# Nanobody substitutions against a P-II family nitrogen regulator

The target is a P-II family nitrogen regulator from Bacillota.

Target sequence: MQMLVFITKQTECINPILADLLNRNISGATVIDCEGMLKAINESSIDPPPVFGSLRHFINPGQETVKMLMIIPRDDERLALVKQIIHEHAGRLDRPNTGIMFEIPVMNVEGVSKKS

Starting nanobody, numbered sequentially along the chain: QVQLQESGGGLVQPGGSLRLSCAASGFTISDYRMSWVRQAPGEGREWVSSIFAKDGKTYYADSVKGRFTIARDNVKNTLYLLMDSLKSDDTAVYYCARAEDEDGPEYDSWGQGTQVTVSS

Backbone model:
């Protein structure tokens, strides 16, 4: 079995993806609120060199919210369906700042719905 | 009685093409999600492709995407798998399967399988 991981700054696509998963009776997706490296650095009390004063307040406002979607589909058929739903809403992932998607092999999965 | 009968397998050289057929009887093929599943010697079954009843959307395993095409002919009540750019890794017995539920993982009917052999 595979765990599918999708990480995106385009967080507006997450709810439409979840809706389409539900329409296909695909459950068990988990969404995690995350922060990117720049936001983590800013919150860790690292003192960066001064930049232009007022501009400091506008640096990277769109990078404060990152979401991760995780799901362990029951089989390869469901996995292909999830990937296609993600692409339909998030677009091509080969462009800058669109996101990353990958699979992790998992063993001995428990707690997965057996029938629906 | 529900029956699925595969045909069209054979021996083919790498890069070649084949069309597999699955004649269905006892049910209307367009009412069910239909799938191709293959099994290489000494290995488990590997899902290849599906076509959904509701919207006719098609899905493919990564290993065959861009090379295989699933289709159905509702008049002939027949499922097809068009196989292009065949590789030695495609050597397997190919089964036609009917899904129990449109969105569920279980298959309630299987054909006998047809052998595809891609010789190097």
């Amino acid at each position: 079995m595979q765990m599918l991981v999708f990480i995106t700054k385009q967080t507006e696509c997450i709810n439409p993806i979840l809706a389409d998963l539900l329409n296909r009776n695909i459950s068990g997706a988990t969404v995690i609120d995350c922060e990117g490296m720049l936001k983590a650095i800013n919150e860790s009390s690292i003192d960066p060199p001064p930049v232009f004063g007022s501009l400091r307040h506008f640096i990277n406002p769109g990078q404060e919210t990152v979401k991760m979607l995780m799901i362990i589909p029951r089989d390869d058929e469901r996995l292909a369906l999830v990937k296609q739903i993600i692409h339909e809403h998030a677009g091509r992932l080969d462009r800058p700042n669109t996101g990353i998607m990958f699979e992790i092999p998992v063993m001995n999965v428990e707690g997965v719905s057996k029938k629906s | 009685q529900v029956q699925l009968q595969e045909s069209g397998g054979g021996l083919v050289q790498p890069g070649g093409s084949l069309r597999l057929s699955c004649a269905a009887s006892g049910f209307t093929i367009s009412d069910y999600r239909m799938s191709w599943v293959r099994q290489a010697p000494g290995e488990g079954r590997e899902w290849v492709s599906s076509i959904f009843a509701k919207d006719g959307k098609t899905y493919y395993a990564d290993s065959v995407k861009g090379r295989f095409t699933i289709a159905r002919d509702n008049v002939k009540n027949t499922l097809y798998l068009l196989m292009d750019s065949l590789k030695s890794d495609d050597t397997a017995v190919y089964y036609c399967a009917r899904a129990e539920d449109e969105d569920g993982p279980e298959y309630d009917s299987w054909g006998q399988g047809t052998q595809v052999t891609v010789s190097s």

All structures and effects on binding described here are computed predictions, not measurements.

## CDR3 and CDR2 near target R24

The first variant carries G104E in CDR3, where the glycine only grazes target R78. Introduced into this binder, G104E is predicted to be neutral for binding. The glutamate forms a hydrogen bond to target N25 and a salt bridge to target R74, whose value may be offset by the cost of taking a charge out of water. The starting sequence remains the working design.

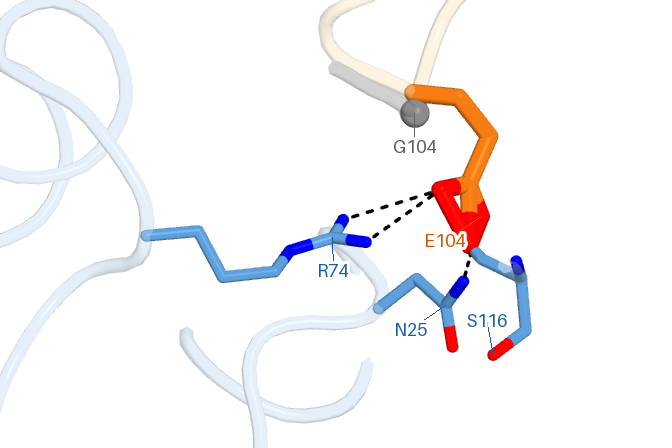
G104E is shown with the old side chain in gray, the new one in orange, and target N25, R74 and S116 in blue. Throughout, dashed lines are the polar contacts of just the one model drawn; the text goes by what most predictions agree on, which may be fewer bonds.

K54R replaces a CDR2 lysine that has no lasting contact with the target. Given K54R, the variant is expected to roughly equal the working design in binding. The arginine lies near target R24, a like charge that probably offers it nothing, and the substitution is not kept.

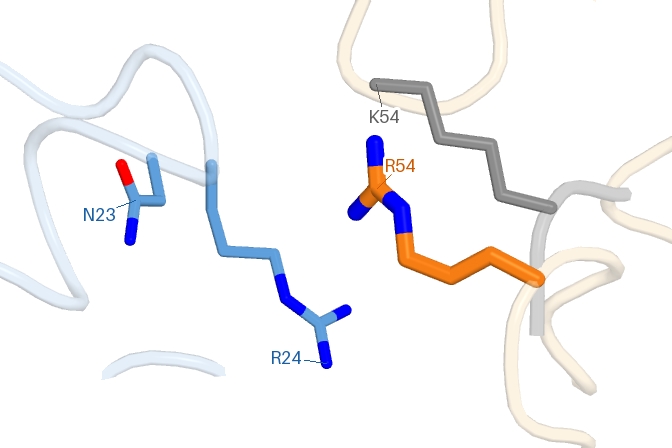
K54R is shown beside target N23 and R24.

T58L/D103N changes a CDR2 threonine that brushes target Q84 and a CDR3 aspartate that rests against target R24. Predicted binding under this pair is preserved, and the working design stays as it is. Binder L58 still only brushes Q84, while N103 lies against target R24 and N25 and hydrogen-bonds to the backbone of target N23. Unless the two effects cancel, position 103 does not seem to need a negative charge.

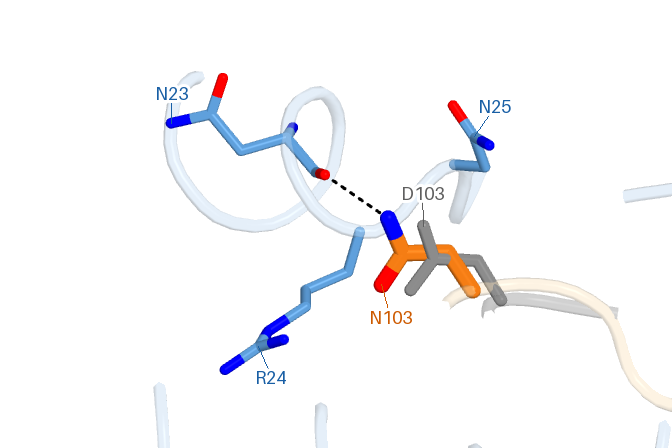
D103N is shown with target N23, R24 and N25.

## CDR1 and CDR2 along the target helix

Y59L/D103G replaces a CDR2 tyrosine lying on target L81 and Q84, and removes the CDR3 side chain that meets target R24. Introducing the pair raises the binder's predicted affinity, and this variant becomes the working design. L59 touches target A80 as well as L81 and Q84, and the G103 backbone hydrogen-bonds to target R78. Binder K57 also settles against target R24 and Q84. Leucine may fit the small nonpolar patch on the helix better than tyrosine, but this variant cannot divide the credit between its substitutions.

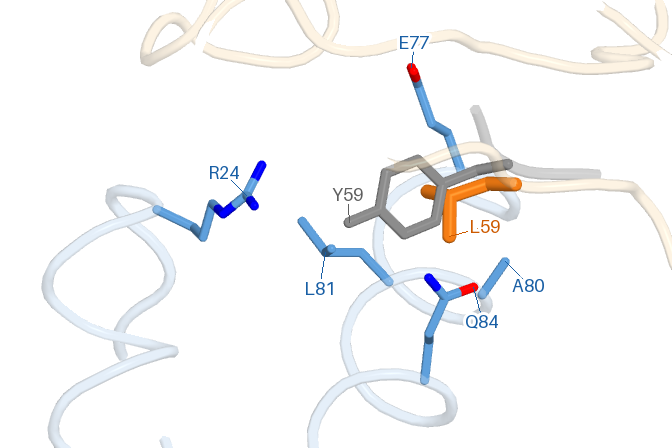
Y59L is shown with target R24, E77, A80, L81 and Q84.

R33T shortens a CDR1 arginine that lies against target E77 and forms a salt bridge with it, close to the like charge of target R78. In this binder, R33T is a large predicted setback for binding. No reliable bound arrangement emerges, so new contacts cannot be assigned. Threonine is uncharged and probably too short to take over the pairing with E77.

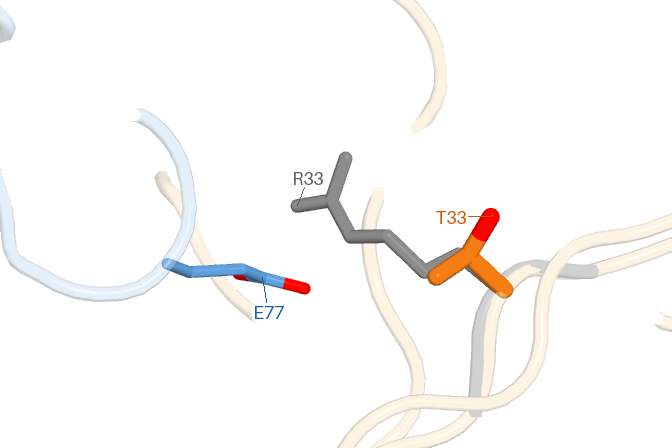
R33T is shown near target E77, with the variant laid onto the earlier design's pose.

F52Y/L59Y puts tyrosines at two CDR2 positions, where F52 touches target L81 and L59 covers target A80, L81 and Q84. The variant is expected to fall far short of the working design in binding, and its position on the target is uncertain. Added bulk and hydroxyl groups may suit the nonpolar surface around L81 poorly, though neither substitution can be blamed alone.

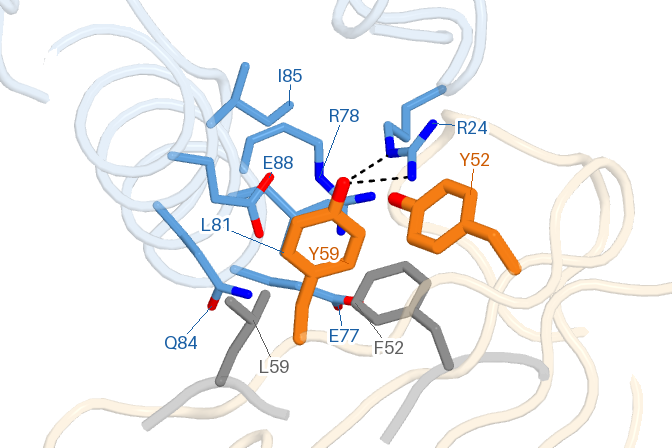
F52Y and L59Y are shown with target R24, E77, R78, L81, Q84, I85 and E88.

R33Y/G103Y replaces the arginine paired with target E77 and the glycine whose backbone bonds to target R78. Modelled binding under these substitutions is severely impaired. Y33 hydrogen-bonds to target E77 and R78, while Y103 keeps the backbone bond and leans on target R24 and N25. The binder shifts: its E106 gains a salt bridge to target R74, but its W47 leaves target D76 and its K57 leaves target Q84. The new contacts apparently do not make up for the displacement and the lost charge pair at E77.

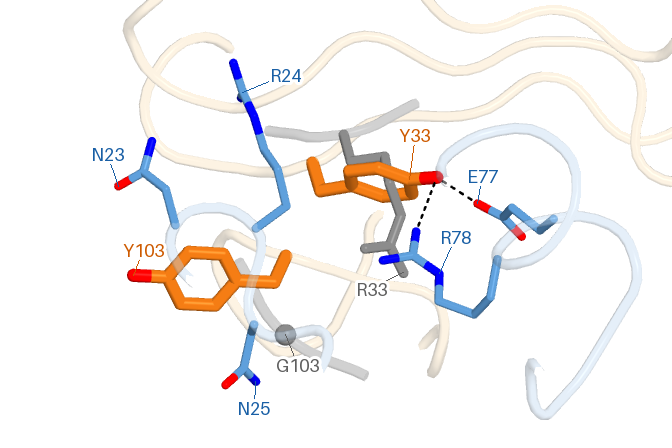
R33Y and G103Y are shown with target N23, R24, N25, E77 and R78.

L59Y alone restores the original tyrosine where leucine meets target A80, L81 and Q84. Introducing it lowers the binder's predicted affinity. The ring keeps L81 and Q84 but loses A80, and binder R33 and K57 no longer sit snugly against target E77 and Q84, respectively. Binder F52 gains contact with target R24, and the G104 backbone bonds to target R78. This comparison isolates a benefit of leucine, plausibly because its compact shape lets neighboring residues seat closer to the helix.

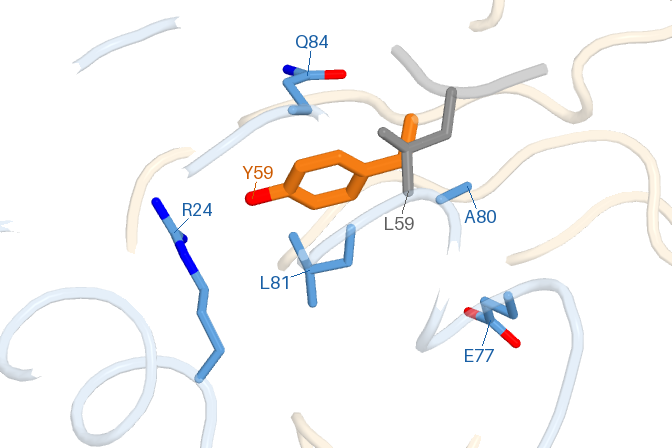
L59Y is shown with target R24, E77, A80, L81 and Q84.

L59Y/G104L combines the same change on the helix with replacement of a CDR3 glycine that skims target R78 and K115. Together they are a major setback for computed binding. Y59 again misses target A80, though it hydrogen-bonds to target R24, and L104 reaches target S116. Binder F52 gains contact with R24, while K57 stops resting on target R24 and Q84. The loss exceeds that of L59Y alone, suggesting that a bulky nonpolar residue at 104 adds a cost in this setting.

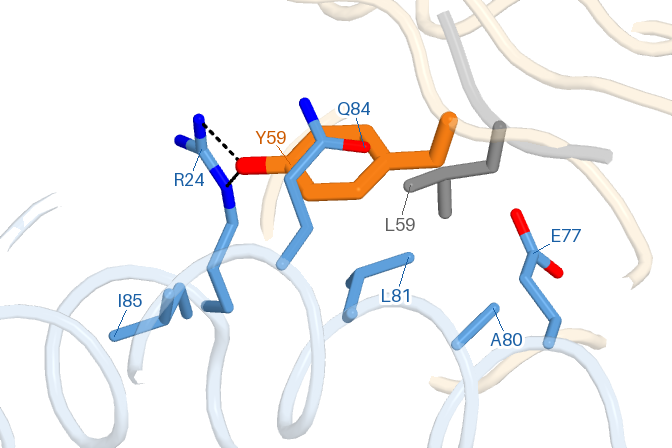
L59Y is shown with target R24, E77, A80, L81, Q84 and I85.

D55K/L59P alters the CDR2 aspartate that forms a salt bridge with target R24, along with the leucine on target A80, L81 and Q84. Given both, the variant is expected to bind far less well than the working design, and it has no dependable placement. Lysine would face a like charge at R24, and proline could distort the binder's backbone while giving up leucine's reach. Either could account for the result.

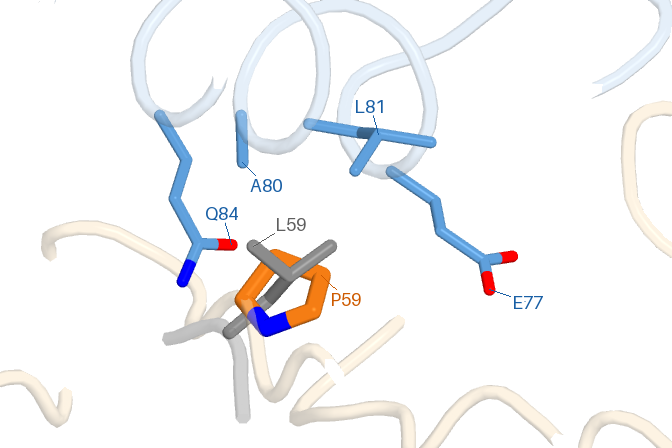
L59P is shown with target E77, A80, L81 and Q84.

S50Y/L59R enlarges a CDR2 serine that touches and hydrogen-bonds to target E77, and puts a charge where leucine meets target A80, L81 and Q84. Predicted binding is greatly impaired, with no well-defined complex. Tyrosine may crowd E77, and arginine may be a poor partner for the nonpolar patch. The working design still carries only Y59L/D103G.

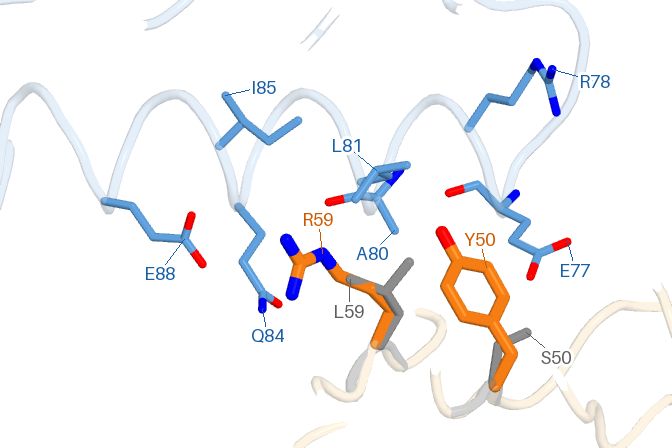
S50Y and L59R are laid onto the earlier design's pose, with target E77, R78, A80, L81, Q84, I85 and E88.

## CDR3 between target E77 and R24

Y107K replaces the CDR3 tyrosine that hydrogen-bonds to target E77. Introducing it lowers the computed affinity. The lysine finds no stable partner on the target, despite having a charge opposite to that of E77. The rigid ring probably holds a hydrogen-bond donor in place in a way that a flexible chain does not.

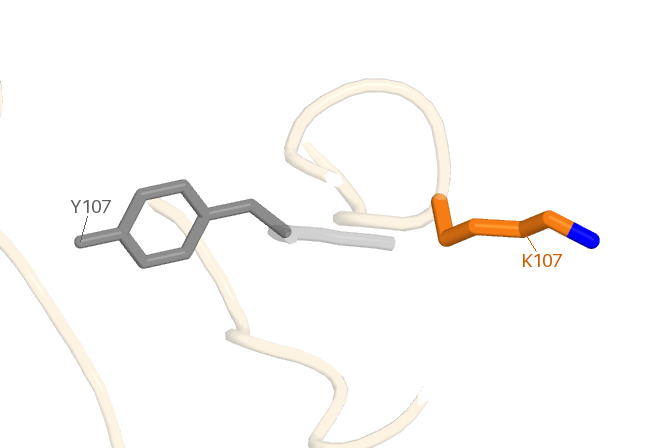
Y107K is shown with the old binder laid onto the new pose and no target residue close enough to draw.

T58N/E106K changes the CDR2 threonine at the edge of target Q84 and a CDR3 glutamate with no persistent target contact. The pair is a predicted setback for binding. N58 remains marginal and K106 remains free, while binder R33 fits less closely against target E77. The contacts at the substituted positions do not explain the loss.

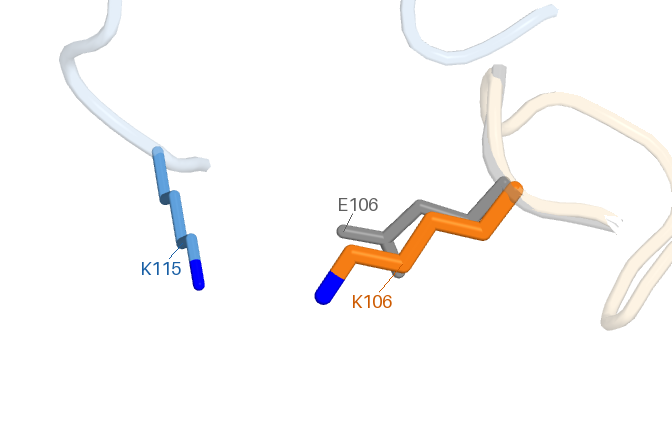
E106K is shown with target K115.

Y107R puts arginine in place of the tyrosine bonded to target E77. Given Y107R, the variant is expected to fall short of the working design in binding. Like lysine, arginine makes no sustained target contact, which suggests that side-chain geometry matters more here than a complementary charge.

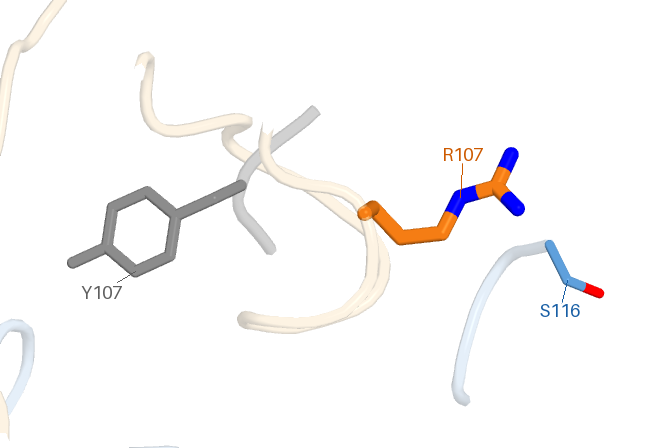
Y107R is shown with target S116, with the old binder laid onto the new pose.

G103D returns the original aspartate to CDR3, where the glycine backbone hydrogen-bonds to target R78. Predicted binding under G103D is improved, and the variant becomes the working design, now differing from the start only by Y59L. D103 rests against target R24 and forms a salt bridge with it, while binder R33 and K57 lose their close fit to target E77 and R24, respectively. A small polar side chain probably engages this edge better than glycine, although the earlier asparagine variant cautions against crediting charge alone. The gain from Y59L/D103G thus appears to come from the leucine.

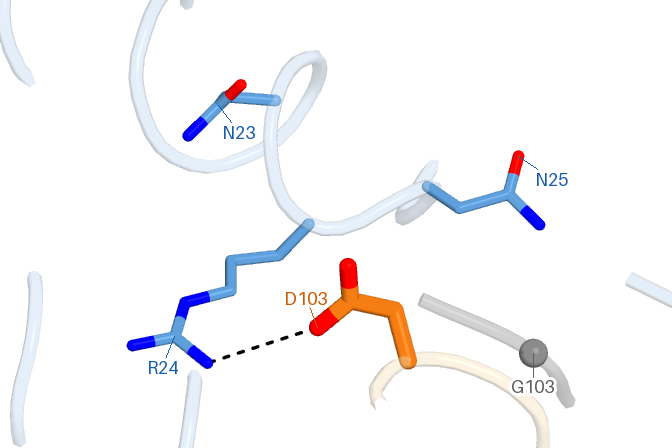
G103D is shown with target N23, R24 and N25.

## The helix face from target E77 to E88

S50R replaces the small serine hydrogen-bonded to target E77 with a long, positive side chain. Introduced into this binder, it is a severe setback for predicted binding, and the complex cannot be placed with confidence. Arginine could pair with glutamate in principle, but there is probably too little room for it here.

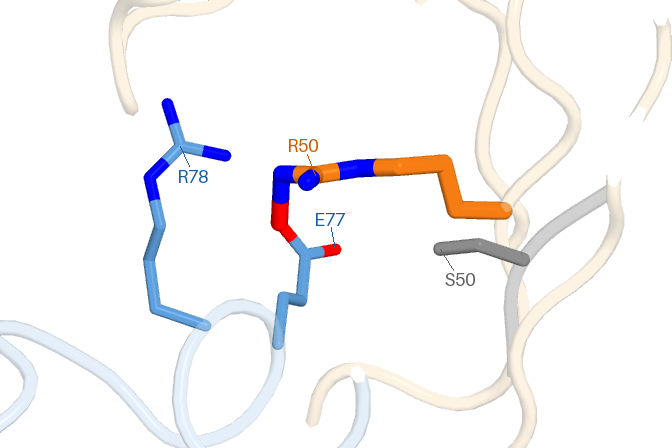
S50R is shown with target E77 and R78.

R33Y, now on its own, replaces the arginine that forms a salt bridge with target E77 near target R78. The variant is expected to bind less well than the working design. Y33 hydrogen-bonds to E77 and lies against it and target L81. The binder moves, bringing its P105 onto target E77, R78 and L81, but separating its D55 from target R24 and its K57 from target Q84. Together with R33T, this suggests that the arginine's charge pair helps set the binder's orientation.

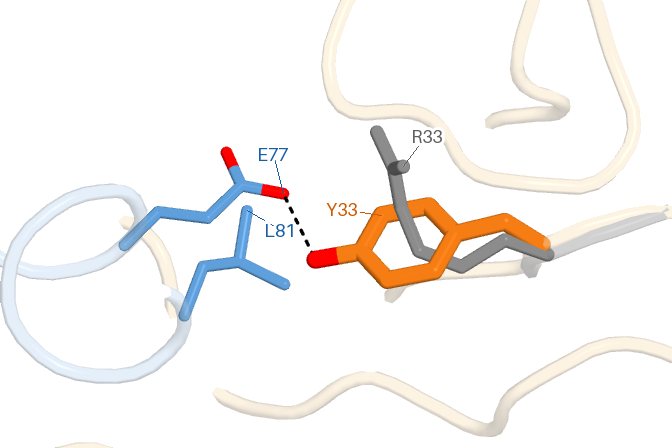
R33Y is shown with target E77 and L81, with the old binder laid onto the new pose.

S50Y alone exchanges the serine bonded to target E77 for a much larger hydroxyl-bearing residue. Introducing it sharply lowers predicted affinity and leaves the binding geometry unresolved. Tyrosine and arginine both fare badly here despite their different chemistry, so size is the likely problem.

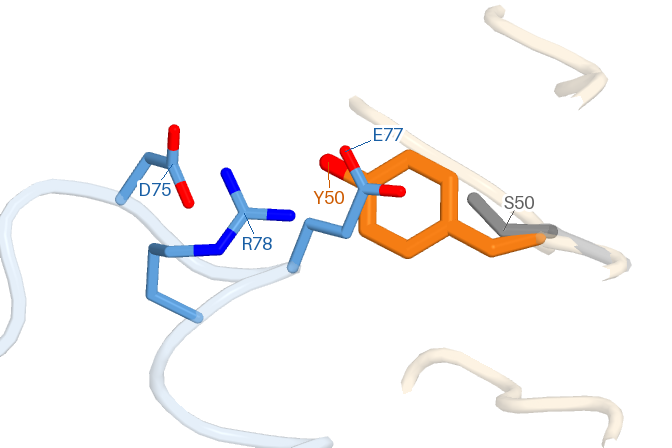
S50Y is laid onto the earlier design's pose, with target D75, E77 and R78.

K57Y replaces a CDR2 lysine that touches target Q84 and forms a salt bridge with target E88, close to the positive target R24. Modelled binding under K57Y is improved, and the substitution joins the working design. The tyrosine lies across target R24, L81, Q84 and E88 and hydrogen-bonds to Q84 and E88. Binder D103 trades target R24 for hydrogen bonds to target N25 and, through its backbone, target R74, while binder R33 is no longer near target R78. Broader packing and relief of repulsion from R24 probably outweigh the lost salt bridges.

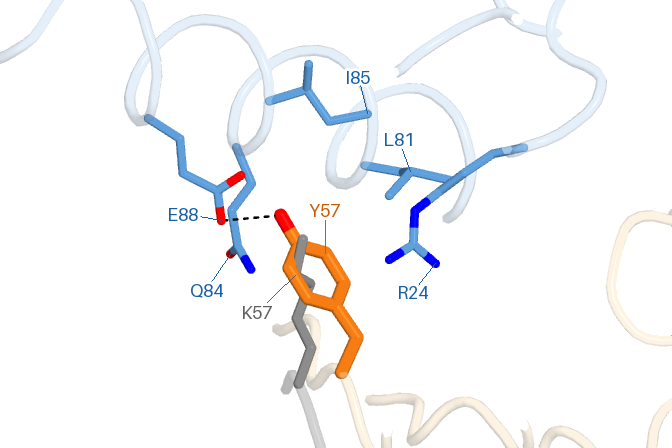
K57Y is shown with target R24, L81, Q84, I85 and E88.

## The whole interface

The best design overall is the starting nanobody with K57Y/Y59L. It is predicted to bind far better than the start, and its interface is modelled with confidence.

Final sequence: QVQLQESGGGLVQPGGSLRLSCAASGFTISDYRMSWVRQAPGEGREWVSSIFAKDGYTLYADSVKGRFTIARDNVKNTLYLLMDSLKSDDTAVYYCARAEDEDGPEYDSWGQGTQVTVSS

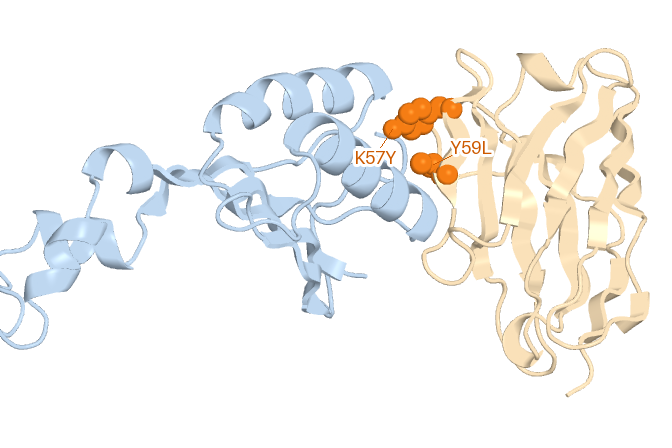
The final complex is shown with the target in pale blue, the binder in pale orange, and the side chains that differ from the start as orange spheres.

The predictions favor a binder that surrounds target E77 with well-placed polar partners: arginine at 33 for a salt bridge, and a small serine at 50 and tyrosine at 107 for hydrogen bonds. Farther along the helix, they favor a compact nonpolar leucine at 59 against target L81 and Q84, and a tyrosine at 57 that can both pack and hydrogen-bond between target R24 and E88. At binder position 103, aspartate is preferred to glycine, and a similar small polar residue may serve.

The favored design also keeps binder W47 against target D76, E77 and A80, binder D55 paired with target R24, and binder D62 paired with target K83. None of these is changed in isolation, so their importance is inferred mainly from their contacts.

The predictions argue against bulk at binder position 50, losing the arginine at 33, flexible positive side chains at 107, and a return to tyrosine at 59. They give little reward for extra contacts at the rim from position 104, or for an opposite charge that lacks the room or geometry to meet its partner.